# Designing a small helical binder for a Herbaspirillum repeat protein

How does a small protein persuade a largely hydrophobic surface, bordered by positive charges, to give up its water? That is the problem posed by this site on a tetratricopeptide repeat protein from Herbaspirillum. All structures and outcomes here come from computation, and none from experiment.

Target sequence, possibly a single domain: MTPIHFGIRQFISSTFKTVTRVYRSRLQPKAQGINEPADIIEGKSVIDLSVTPLHGVENGEGMMENRTAEQWHNFALYLINQNDFENACQAFSCAISLAPSSHIYQNNYGQALDEIKKYEQALAAFDRSISLCPNYFHPWNNKAMTLVRMGRLSEAIRVYQKMADWDW

Starting binder, 70 residues: MTLEERKELISAFLAANMGPLIPSKGEKDDPQVIEIKRKFAEHRKQIKNAKSDEEVERLTDAMEEYIDSL

Here is the predicted structure of the unmutated complex.
């Protein structure tokens, strides 16, 4: 049997655990720090958080004033690594203003907004990502998960049903 | 969340995630991909027929073990 690709395996495992964590936490009699930051961080592997800021230059303090969209995006990823999600959102906004048609930046922006519990803004960013590239899977899944976190289960199920019917 | 809502969410998630596993048309015939899709479909049927939260939990544990074995 041919081994499945590591990235696909990690994606399936992380995403499945995120969904089932909602069930498990509601089934457990005591919510004793079933705090899922580690599981959410594993879910974040869906948004290419593998980029660690390059040594010394990409933290925004040593960069030129004429940052490109990619430089702003990398800075936002660095800020996520520092758990500075509010400033990460600002850096993503800068990246988007310079590359407004990037479905990847919109998706990553939406995930940063979700981290600071700005769920309606996160949904809007995911919808923009989907509009820009409907075949890009991540914002669909992220939208559904944000809806689950908001308690909007019927809407989340409808998103998953649309995904299941989509010609990937 | 009611039992039925929980079952619907898991079922919809499994159906939604069967497609993105294959990045190209040539890989749709890969025996490993076919088997993974078969396991997802099987788990989906088991969840649909579950009668209790305990059964859903047991089925979920089994599916997580399968995924971890990949």
């Amino acid at each position: 049997m041919t081994p499945i690709h590591f990235g696909i395996r990690q994606f399936i495992s992380s995403t499945f655990k995120t969904v089932t964590r909602v069930y498990r936490s509601r089934l457990q009699p005591k919510a004793q720090g079933i705090n899922e930051p580690a599981d959410i961080i594993e879910g974040k592997s869906v948004i290419d958080l593998s980029v660690t800021p390059l040594h010394g230059v990409e933290n925004g303090e040593g960069m030129m004033e004429n940052r490109t969209a990619e430089q702003w995006h990398n800075f936002a990823l660095y800020l996520i690594n520092q758990n500075d999600f509010e400033n990460a959102c600002q850096a993503f906004s800068c990246a988007i203003s310079l590359a407004p048609s990037s479905h990847i930046y919109q998706n990553n922006y939406g995930q940063a907004l979700d981290e600071i519990k700005k769920y309606e803004q996160a949904l809007a960013a995911f919808d923009r990502s989907i509009s820009l590239c409907p075949n890009y899977f991540h914002p669909w899944n992220n939208k559904a998960m944000t809806l689950v976190r908001m308690g909007r289960l019927s809407e989340a199920i409808r998103v998953y049903q649309k995904m299941a019917d989509w010609d990937w | 969340m009611t039992l039925e809502e929980r079952k619907e969410l898991i079922s919809a998630f499994l159906a939604a995630n069967m497609g993105p596993l294959i990045p190209s048309k040539g890989e749709k015939d890969d025996p490993q991909v076919i088997e993974i899709k078969r396991k997802f479909a099987e788990h989906r049927k088991q969840i649909k027929n579950a009668k209790s939260d305990e059964e859903v939990e047991r089925l979920t544990d089994a599916m997580e073990e399968y995924i971890d074995s990949l």

The binder has three helices. In the starting model, helix 1 lies along the target's Val19, Tyr23, Ile157 and Tyr160, while helix 3 meets the target's Phe16 and Arg24. Every substitution is made in the binder, and each round is compared with the reference, the best design so far.

## Round 1: p.Met1Tyr, p.Lys7Phe and p.Ala15Leu

If these substitutions are introduced together, the predicted verdict for binding is impairment. In the reference, binder Met1 rests against target Tyr23 and Leu153, binder Lys7 has no lasting contact, and binder Ala15 grazes target Ala164. The variant cannot be placed reliably, and no single substitution can be blamed.

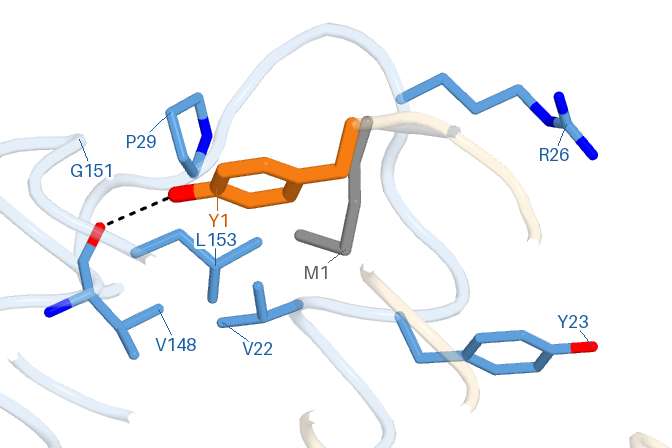
p.Met1Tyr near target Tyr23 and Leu153, with the old side chain gray, the new one orange and target residues blue. In every panel, a dashed line is a polar contact in that particular model; the text follows the consensus of the predictions, so the two can differ.

## Round 2: p.Ile10Lys

Set against the reference, p.Ile10Lys is predicted to bind worse. Binder Ile10 leans on the ring of target Tyr23, whereas the lysine variant has no dependable binding mode. A charge is probably costly in this nonpolar setting.

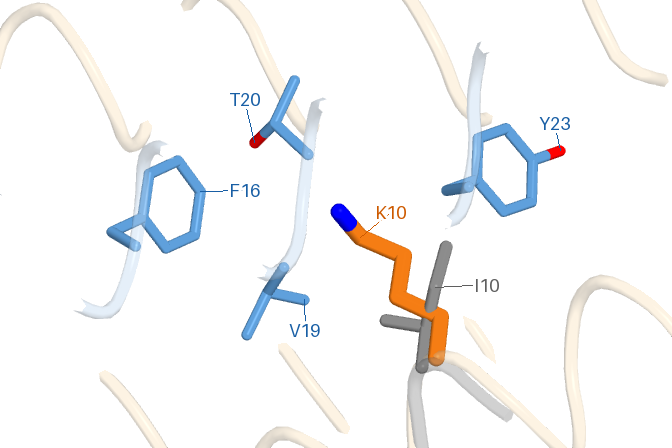
p.Ile10Lys beside target Phe16, Val19, Thr20 and Tyr23.

## Round 3: p.Leu9Ala

Predicted binding with p.Leu9Ala worsens sharply. Binder Leu9 sits among target Val19, Val148 and Tyr160, and without it the model finds no convincing arrangement. A methyl group presumably leaves this hydrophobic space unfilled.

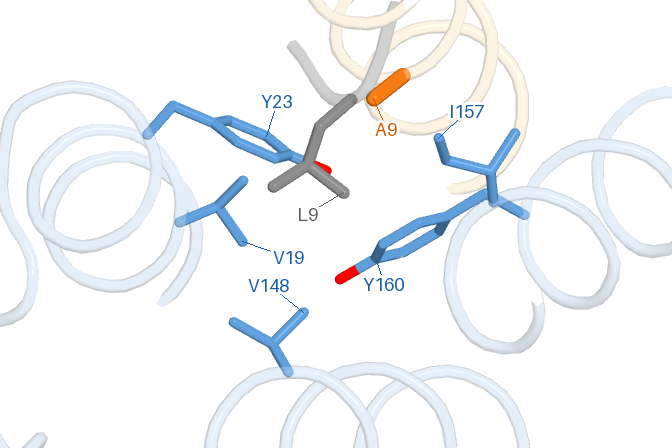
p.Leu9Ala among target Val19, Val148, Ile157 and Tyr160.

## Round 4: p.Lys7Arg

If p.Lys7Arg is introduced, binding is expected to stay about the same. Neither side chain engages the target consistently, and the charge is conserved. The reference stands.

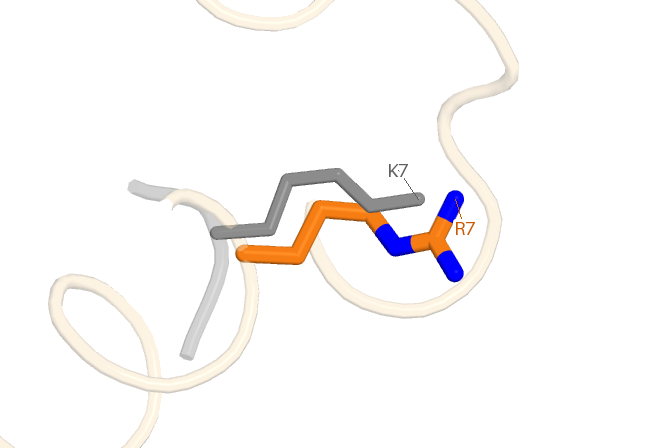
p.Lys7Arg, with no target residue near enough to draw.

## Round 5: p.Ala12Arg

Compared with the reference, p.Ala12Arg gives weaker predicted binding. Binder Ala12 lies against target Tyr160, while the arginine variant cannot be positioned with confidence. A long, charged side chain may not fit where the helix approaches so closely.

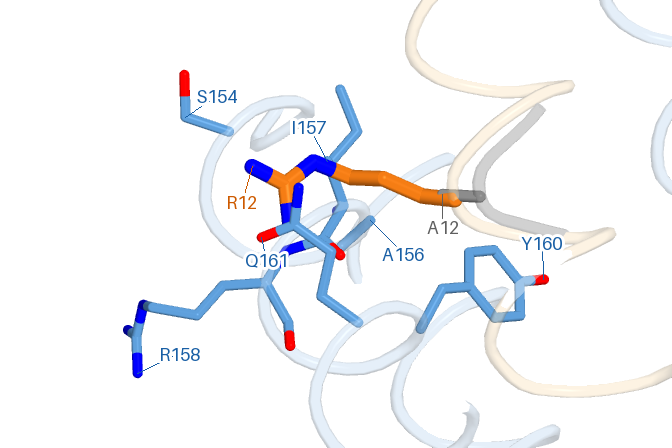
p.Ala12Arg, laid onto the earlier design's pose, near target Ile157, Arg158, Tyr160 and Gln161.

## Round 6: p.Glu57Asp

Predicted binding with p.Glu57Asp improves. In helix 3, binder Glu57 forms a salt bridge with target Arg24, which the shorter aspartate only just reaches. Meanwhile, binder Arg6 gains a hydrogen bond to the backbone of target Tyr23. The benefit may be indirect, since the local contact actually loosens. This variant becomes the reference.

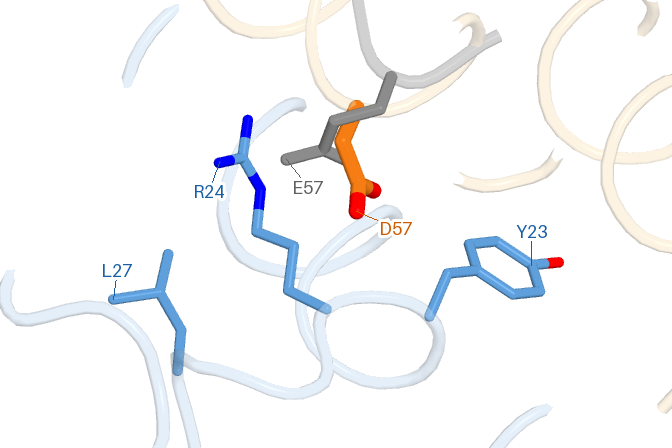
p.Glu57Asp near target Tyr23, Arg24 and Leu27.

## Round 7: p.Glu8Phe

If p.Glu8Phe is introduced, the predicted verdict is severe impairment. Binder Glu8 rests on target Ile157, but the phenylalanine variant yields no trustworthy complex. A hydrophobic neighbor does not guarantee that a rigid ring will suit a position.

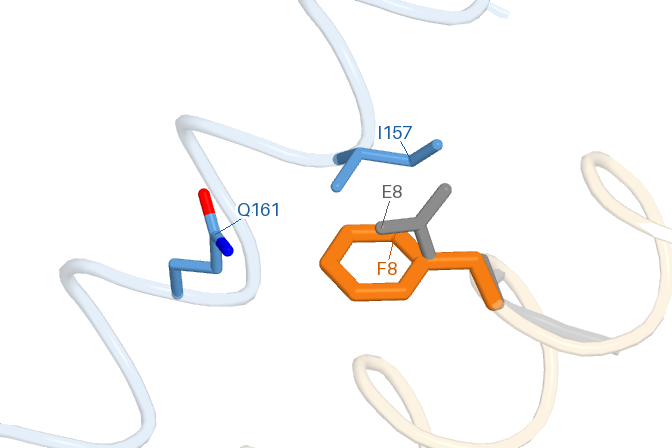
p.Glu8Phe beside target Ile157 and Gln161.

## Round 8: p.Met63Ala

Relative to the reference, p.Met63Ala is predicted to bind far better. Both side chains touch target Phe16 from helix 3, but the surroundings change. Binder Ile10 moves from target Tyr23 to Phe16, and binder Phe13 picks up target Ile12. The smaller residue plausibly lets the binder settle around the target's Phe16 ring.

There are apparent costs: binder Glu27 leaves target Ile4, and binder Arg6 loses its hydrogen bond and lies near the like charge of target Arg24. The substitution is carried forward.

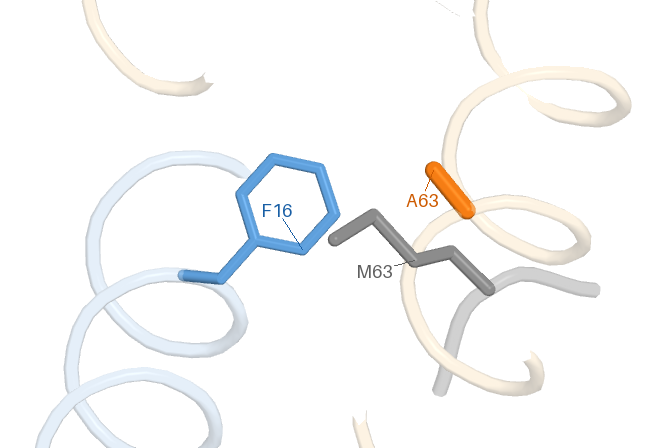
p.Met63Ala next to target Phe16.

## Round 9: p.Arg6Phe, p.Glu8Met and p.Leu70Trp

Predicted binding with this trio worsens greatly. Binder Phe6 removes the like-charge pairing and adds target Val19 and Thr20 to the existing Tyr23 contact. Binder Met8 keeps target Ile157, and binder Trp70 covers target Arg9 and Ile12, where leucine only brushed Arg9.

However, the binder shifts, and its Leu21 loses those same target residues, Arg9 and Ile12. Tryptophan may displace it, though no substitution is isolated here.

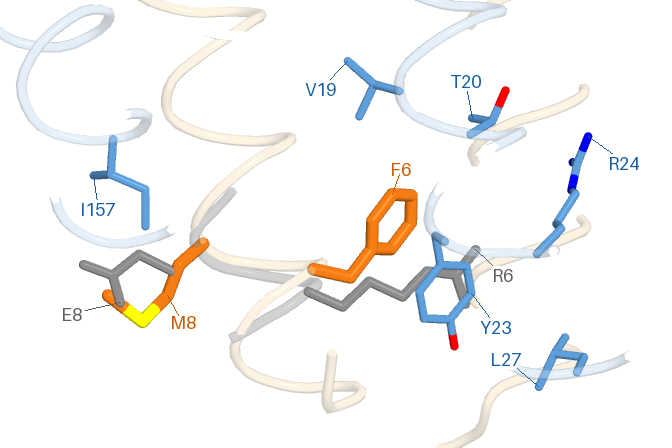
p.Arg6Phe and p.Glu8Met with target Val19, Thr20, Tyr23, Arg24 and Ile157.

## Round 10: p.Ala15Glu

If p.Ala15Glu is introduced, essentially no change in binding is predicted. The glutamate makes fuller contact with target Ala164 than alanine does, but this peripheral contact brings no evident benefit and is not retained.

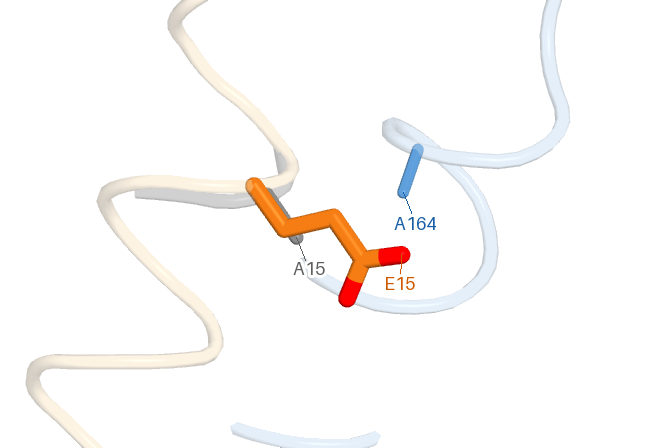
p.Ala15Glu beside target Ala164.

## Round 11: p.Phe13Thr

Against the reference, p.Phe13Thr is predicted to bind far worse. Binder Phe13 spans target Ile12, Thr15, Phe16, Val19 and Tyr160, whereas threonine keeps only Phe16 and Tyr160. Binder Asp57 and Thr60 also lose their reference interactions with target Arg24, a salt bridge and a hydrogen bond respectively. The ring therefore appears to seat the whole binder.

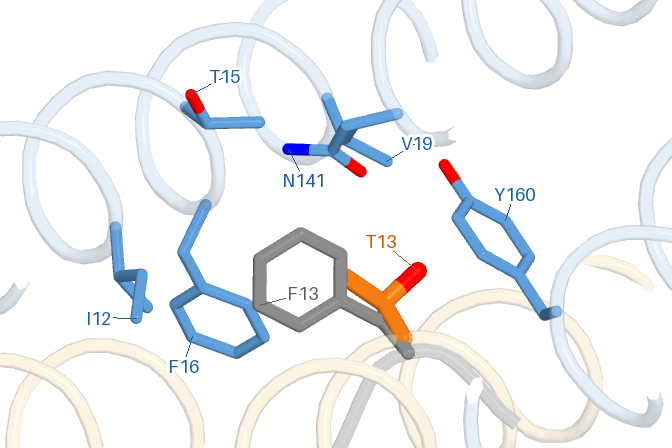
p.Phe13Thr among target Ile12, Thr15, Phe16, Val19 and Tyr160.

## Round 12: p.Phe13Ile, p.Leu14Gln and p.Thr60Glu

Predicted binding with these substitutions worsens markedly. Binder Ile13 retains only target Val19 and Tyr160, while binder Gln14 still meets target Phe16, as leucine does. Binder Glu60 gives up threonine's hydrogen bond to target Arg24 and scarcely reaches target Phe16 and Thr20. New contacts farther along helix 1 do not compensate. Round 11 makes the missing ring a likely contributor, but the effects cannot be separated.

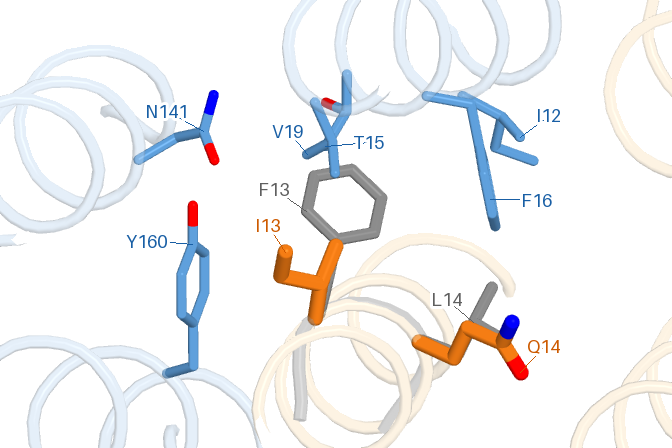
p.Phe13Ile and p.Leu14Gln near target Ile12, Phe16, Val19 and Tyr160.

## Round 13: p.Arg6Phe, p.Ala16Gly and p.Pro23Ala

If these substitutions are introduced, the predicted verdict is improvement. Binder Phe6 covers target Val19, Thr20 and Tyr23 without arginine's repulsion from target Arg24. Binder Gly16 only skims target Tyr160 and Met163, on which alanine rested, and binder Ala23 reaches target Trp168, which proline did not. Binder Leu9, Ile10 and Pro20 gain target Ile157, Val19 and Met163 respectively, suggesting a closer fit along helix 1.

All three substitutions enter the reference and share the credit. Phe6 also appears in round 9, so its setting matters.

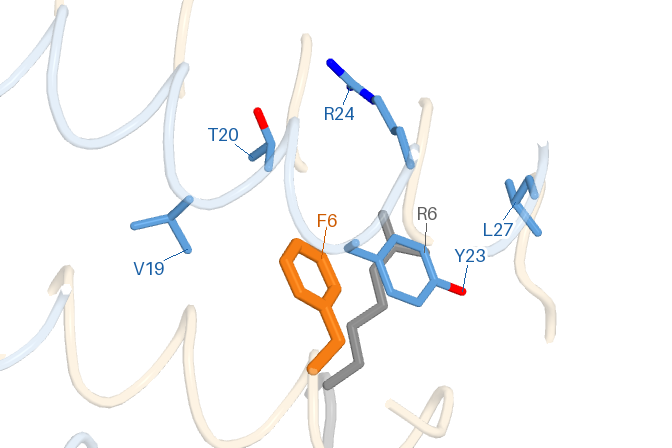
p.Arg6Phe beside target Val19, Thr20, Tyr23 and Arg24.

## Round 14: p.Pro20Glu

Set against the new reference, p.Pro20Glu is predicted to bind worse. Binder Pro20 nestles among target Phe137, Met163 and Trp168. Glutamate keeps Phe137 and reaches target Ile8 but loses the others, and binder Ala23 also leaves Trp168. This nonpolar corner probably suits a compact ring better than a carboxylate.

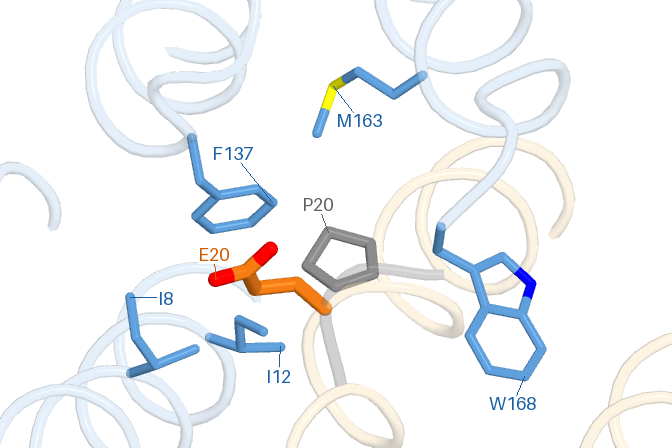
p.Pro20Glu among target Ile8, Phe137, Met163 and Trp168.

## Round 15: p.Met18Ser, p.Lys25Phe and p.Ser52Thr

Predicted binding with this combination holds. Binder positions 18 and 52 have no persistent target contact before or after. Binder Phe25 newly touches target His5 and binder Leu21 gains target Ile8, but binder Asp68 loses its salt bridge to target Arg9. These changes may cancel, and the reference stays.

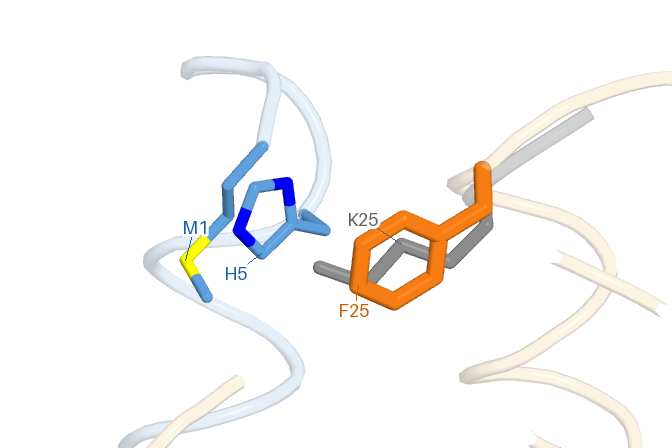
p.Lys25Phe near target Met1 and His5.

## Round 16: p.Gly16Gln

If p.Gly16Gln is introduced, a large loss of binding is predicted. Binder Gly16 passes close to target Tyr160, Met163, Ala164 and Trp168, and with glutamine no reliable complex emerges. Since alanine fits in earlier designs, the gap probably admits only very small residues.

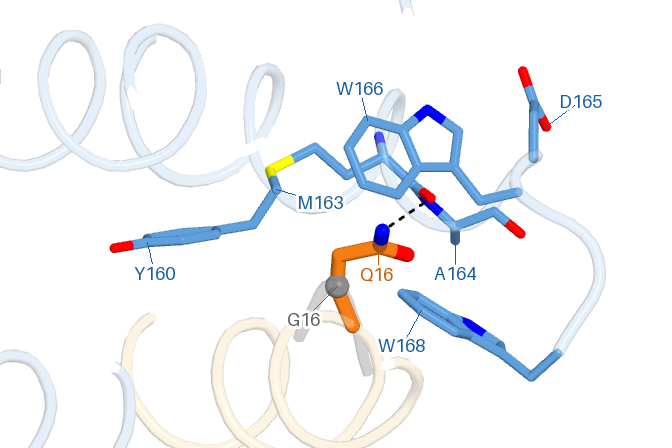
p.Gly16Gln facing target Tyr160, Met163, Ala164 and Trp168.

## Round 17: p.Lys25Phe, p.Lys37Arg and p.Ser52Thr

Compared with the reference, this variant is predicted to bind about equally well. Binder Phe25 again meets target His5, while binder positions 37 and 52 remain uninvolved. The backbone of binder Leu70 gains a hydrogen bond to target His5, and binder Ile67 loses target Phe16. Nothing is carried forward.

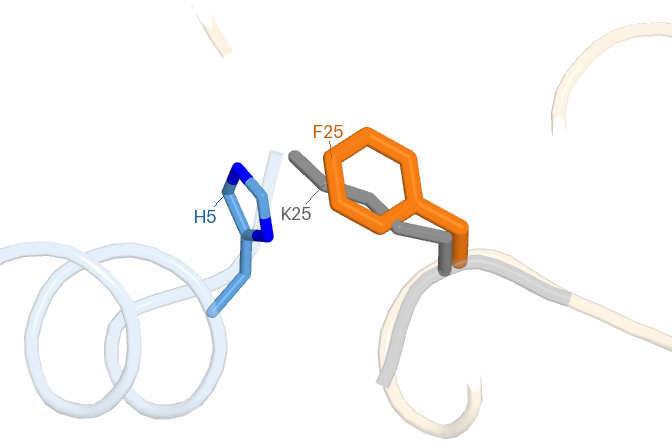
p.Lys25Phe with target His5.

## Round 18: p.Lys25Phe

Predicted binding with p.Lys25Phe alone holds. Binder position 25 gains a backbone hydrogen bond with target His5, while binder Asp68 again loses its salt bridge to target Arg9. As in the combinations, reaching His5 brings no net gain, so lysine stays.

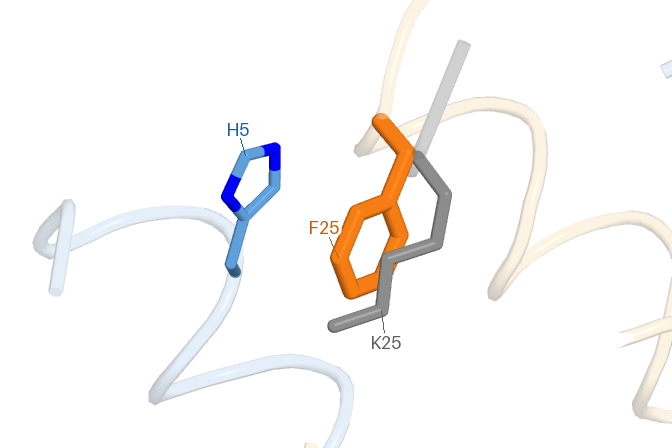
p.Lys25Phe beside target His5.

## Round 19: p.Ala12Phe, p.Asp53Leu and p.Asp57Glu

If these substitutions are introduced, the predicted verdict is impairment. Binder Phe12 keeps target Ile157 but trades target Tyr160 for Gln161. Binder Leu53 touches target Tyr23, yet loses aspartate's hydrogen bond to it and the contact with target Leu27. Binder Glu57 has only marginal contact with target Arg24 in place of a salt bridge, and binder Asp68 loses its bridge to target Arg9. The result agrees with rounds 5 and 6, without singling out a cause.

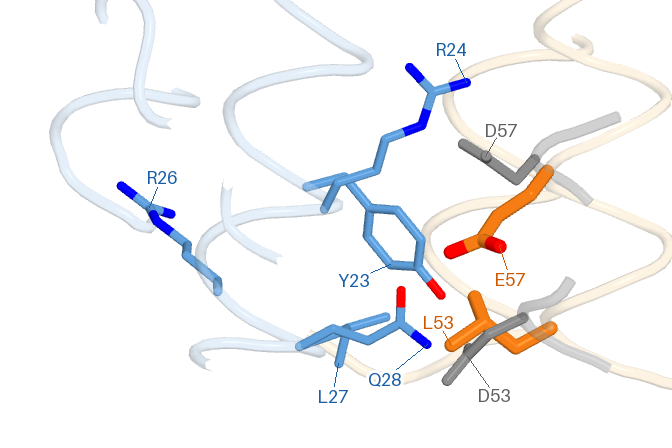
p.Asp53Leu and p.Asp57Glu near target Tyr23, Arg24 and Leu27.

## The resulting design

The best design is the reference from round 13, carrying p.Arg6Phe, p.Ala16Gly, p.Pro23Ala, p.Glu57Asp and p.Met63Ala. It has a confidently modelled interface and is predicted to bind far better than the starting binder.

Final sequence: MTLEEFKELISAFLAGNMGPLIASKGEKDDPQVIEIKRKFAEHRKQIKNAKSDEEVDRLTDAAEEYIDSL

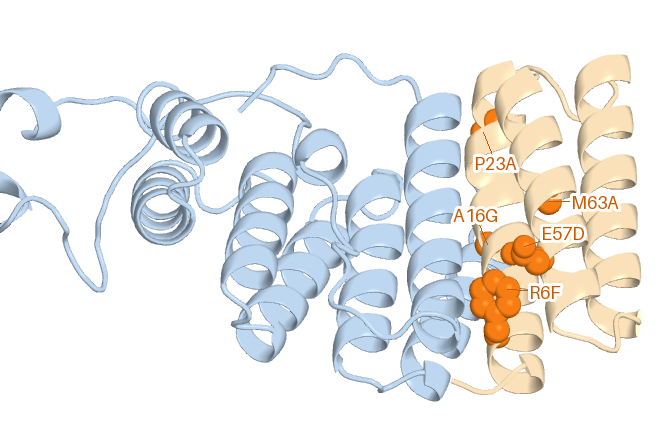
The whole final complex, with the target pale blue, the binder pale orange and side chains that differ from the start as orange spheres.

## What this target asks of a binder

The predictions favor a hydrophobic face on helix 1. Binder Leu9 and Phe13 anchor it around target Val19 and Tyr160, supported by nonpolar Ile10 and by compact Pro20 at target Trp168. Binder Phe6 fits against target Tyr23, though its benefit appears only together with Gly16 and Ala23.

Close approaches favor small binder residues: alanine at 12, glycine or alanine at 16, and alanine at 63 beside target Phe16. At the polar border, the preferred design uses binder Asp57, Thr60 and Asp61 for target Arg24, Asp53 for target Tyr23, Glu64 for target Lys17 and Asp68 for target Arg9.

The predictions argue against shrinking the anchors, placing lysine at binder position 10 or glutamate at 20, crowding positions 12 and 16, and replacing Glu8 with a ring. Extra peripheral contacts from binder positions 15 and 25 offer little predicted gain.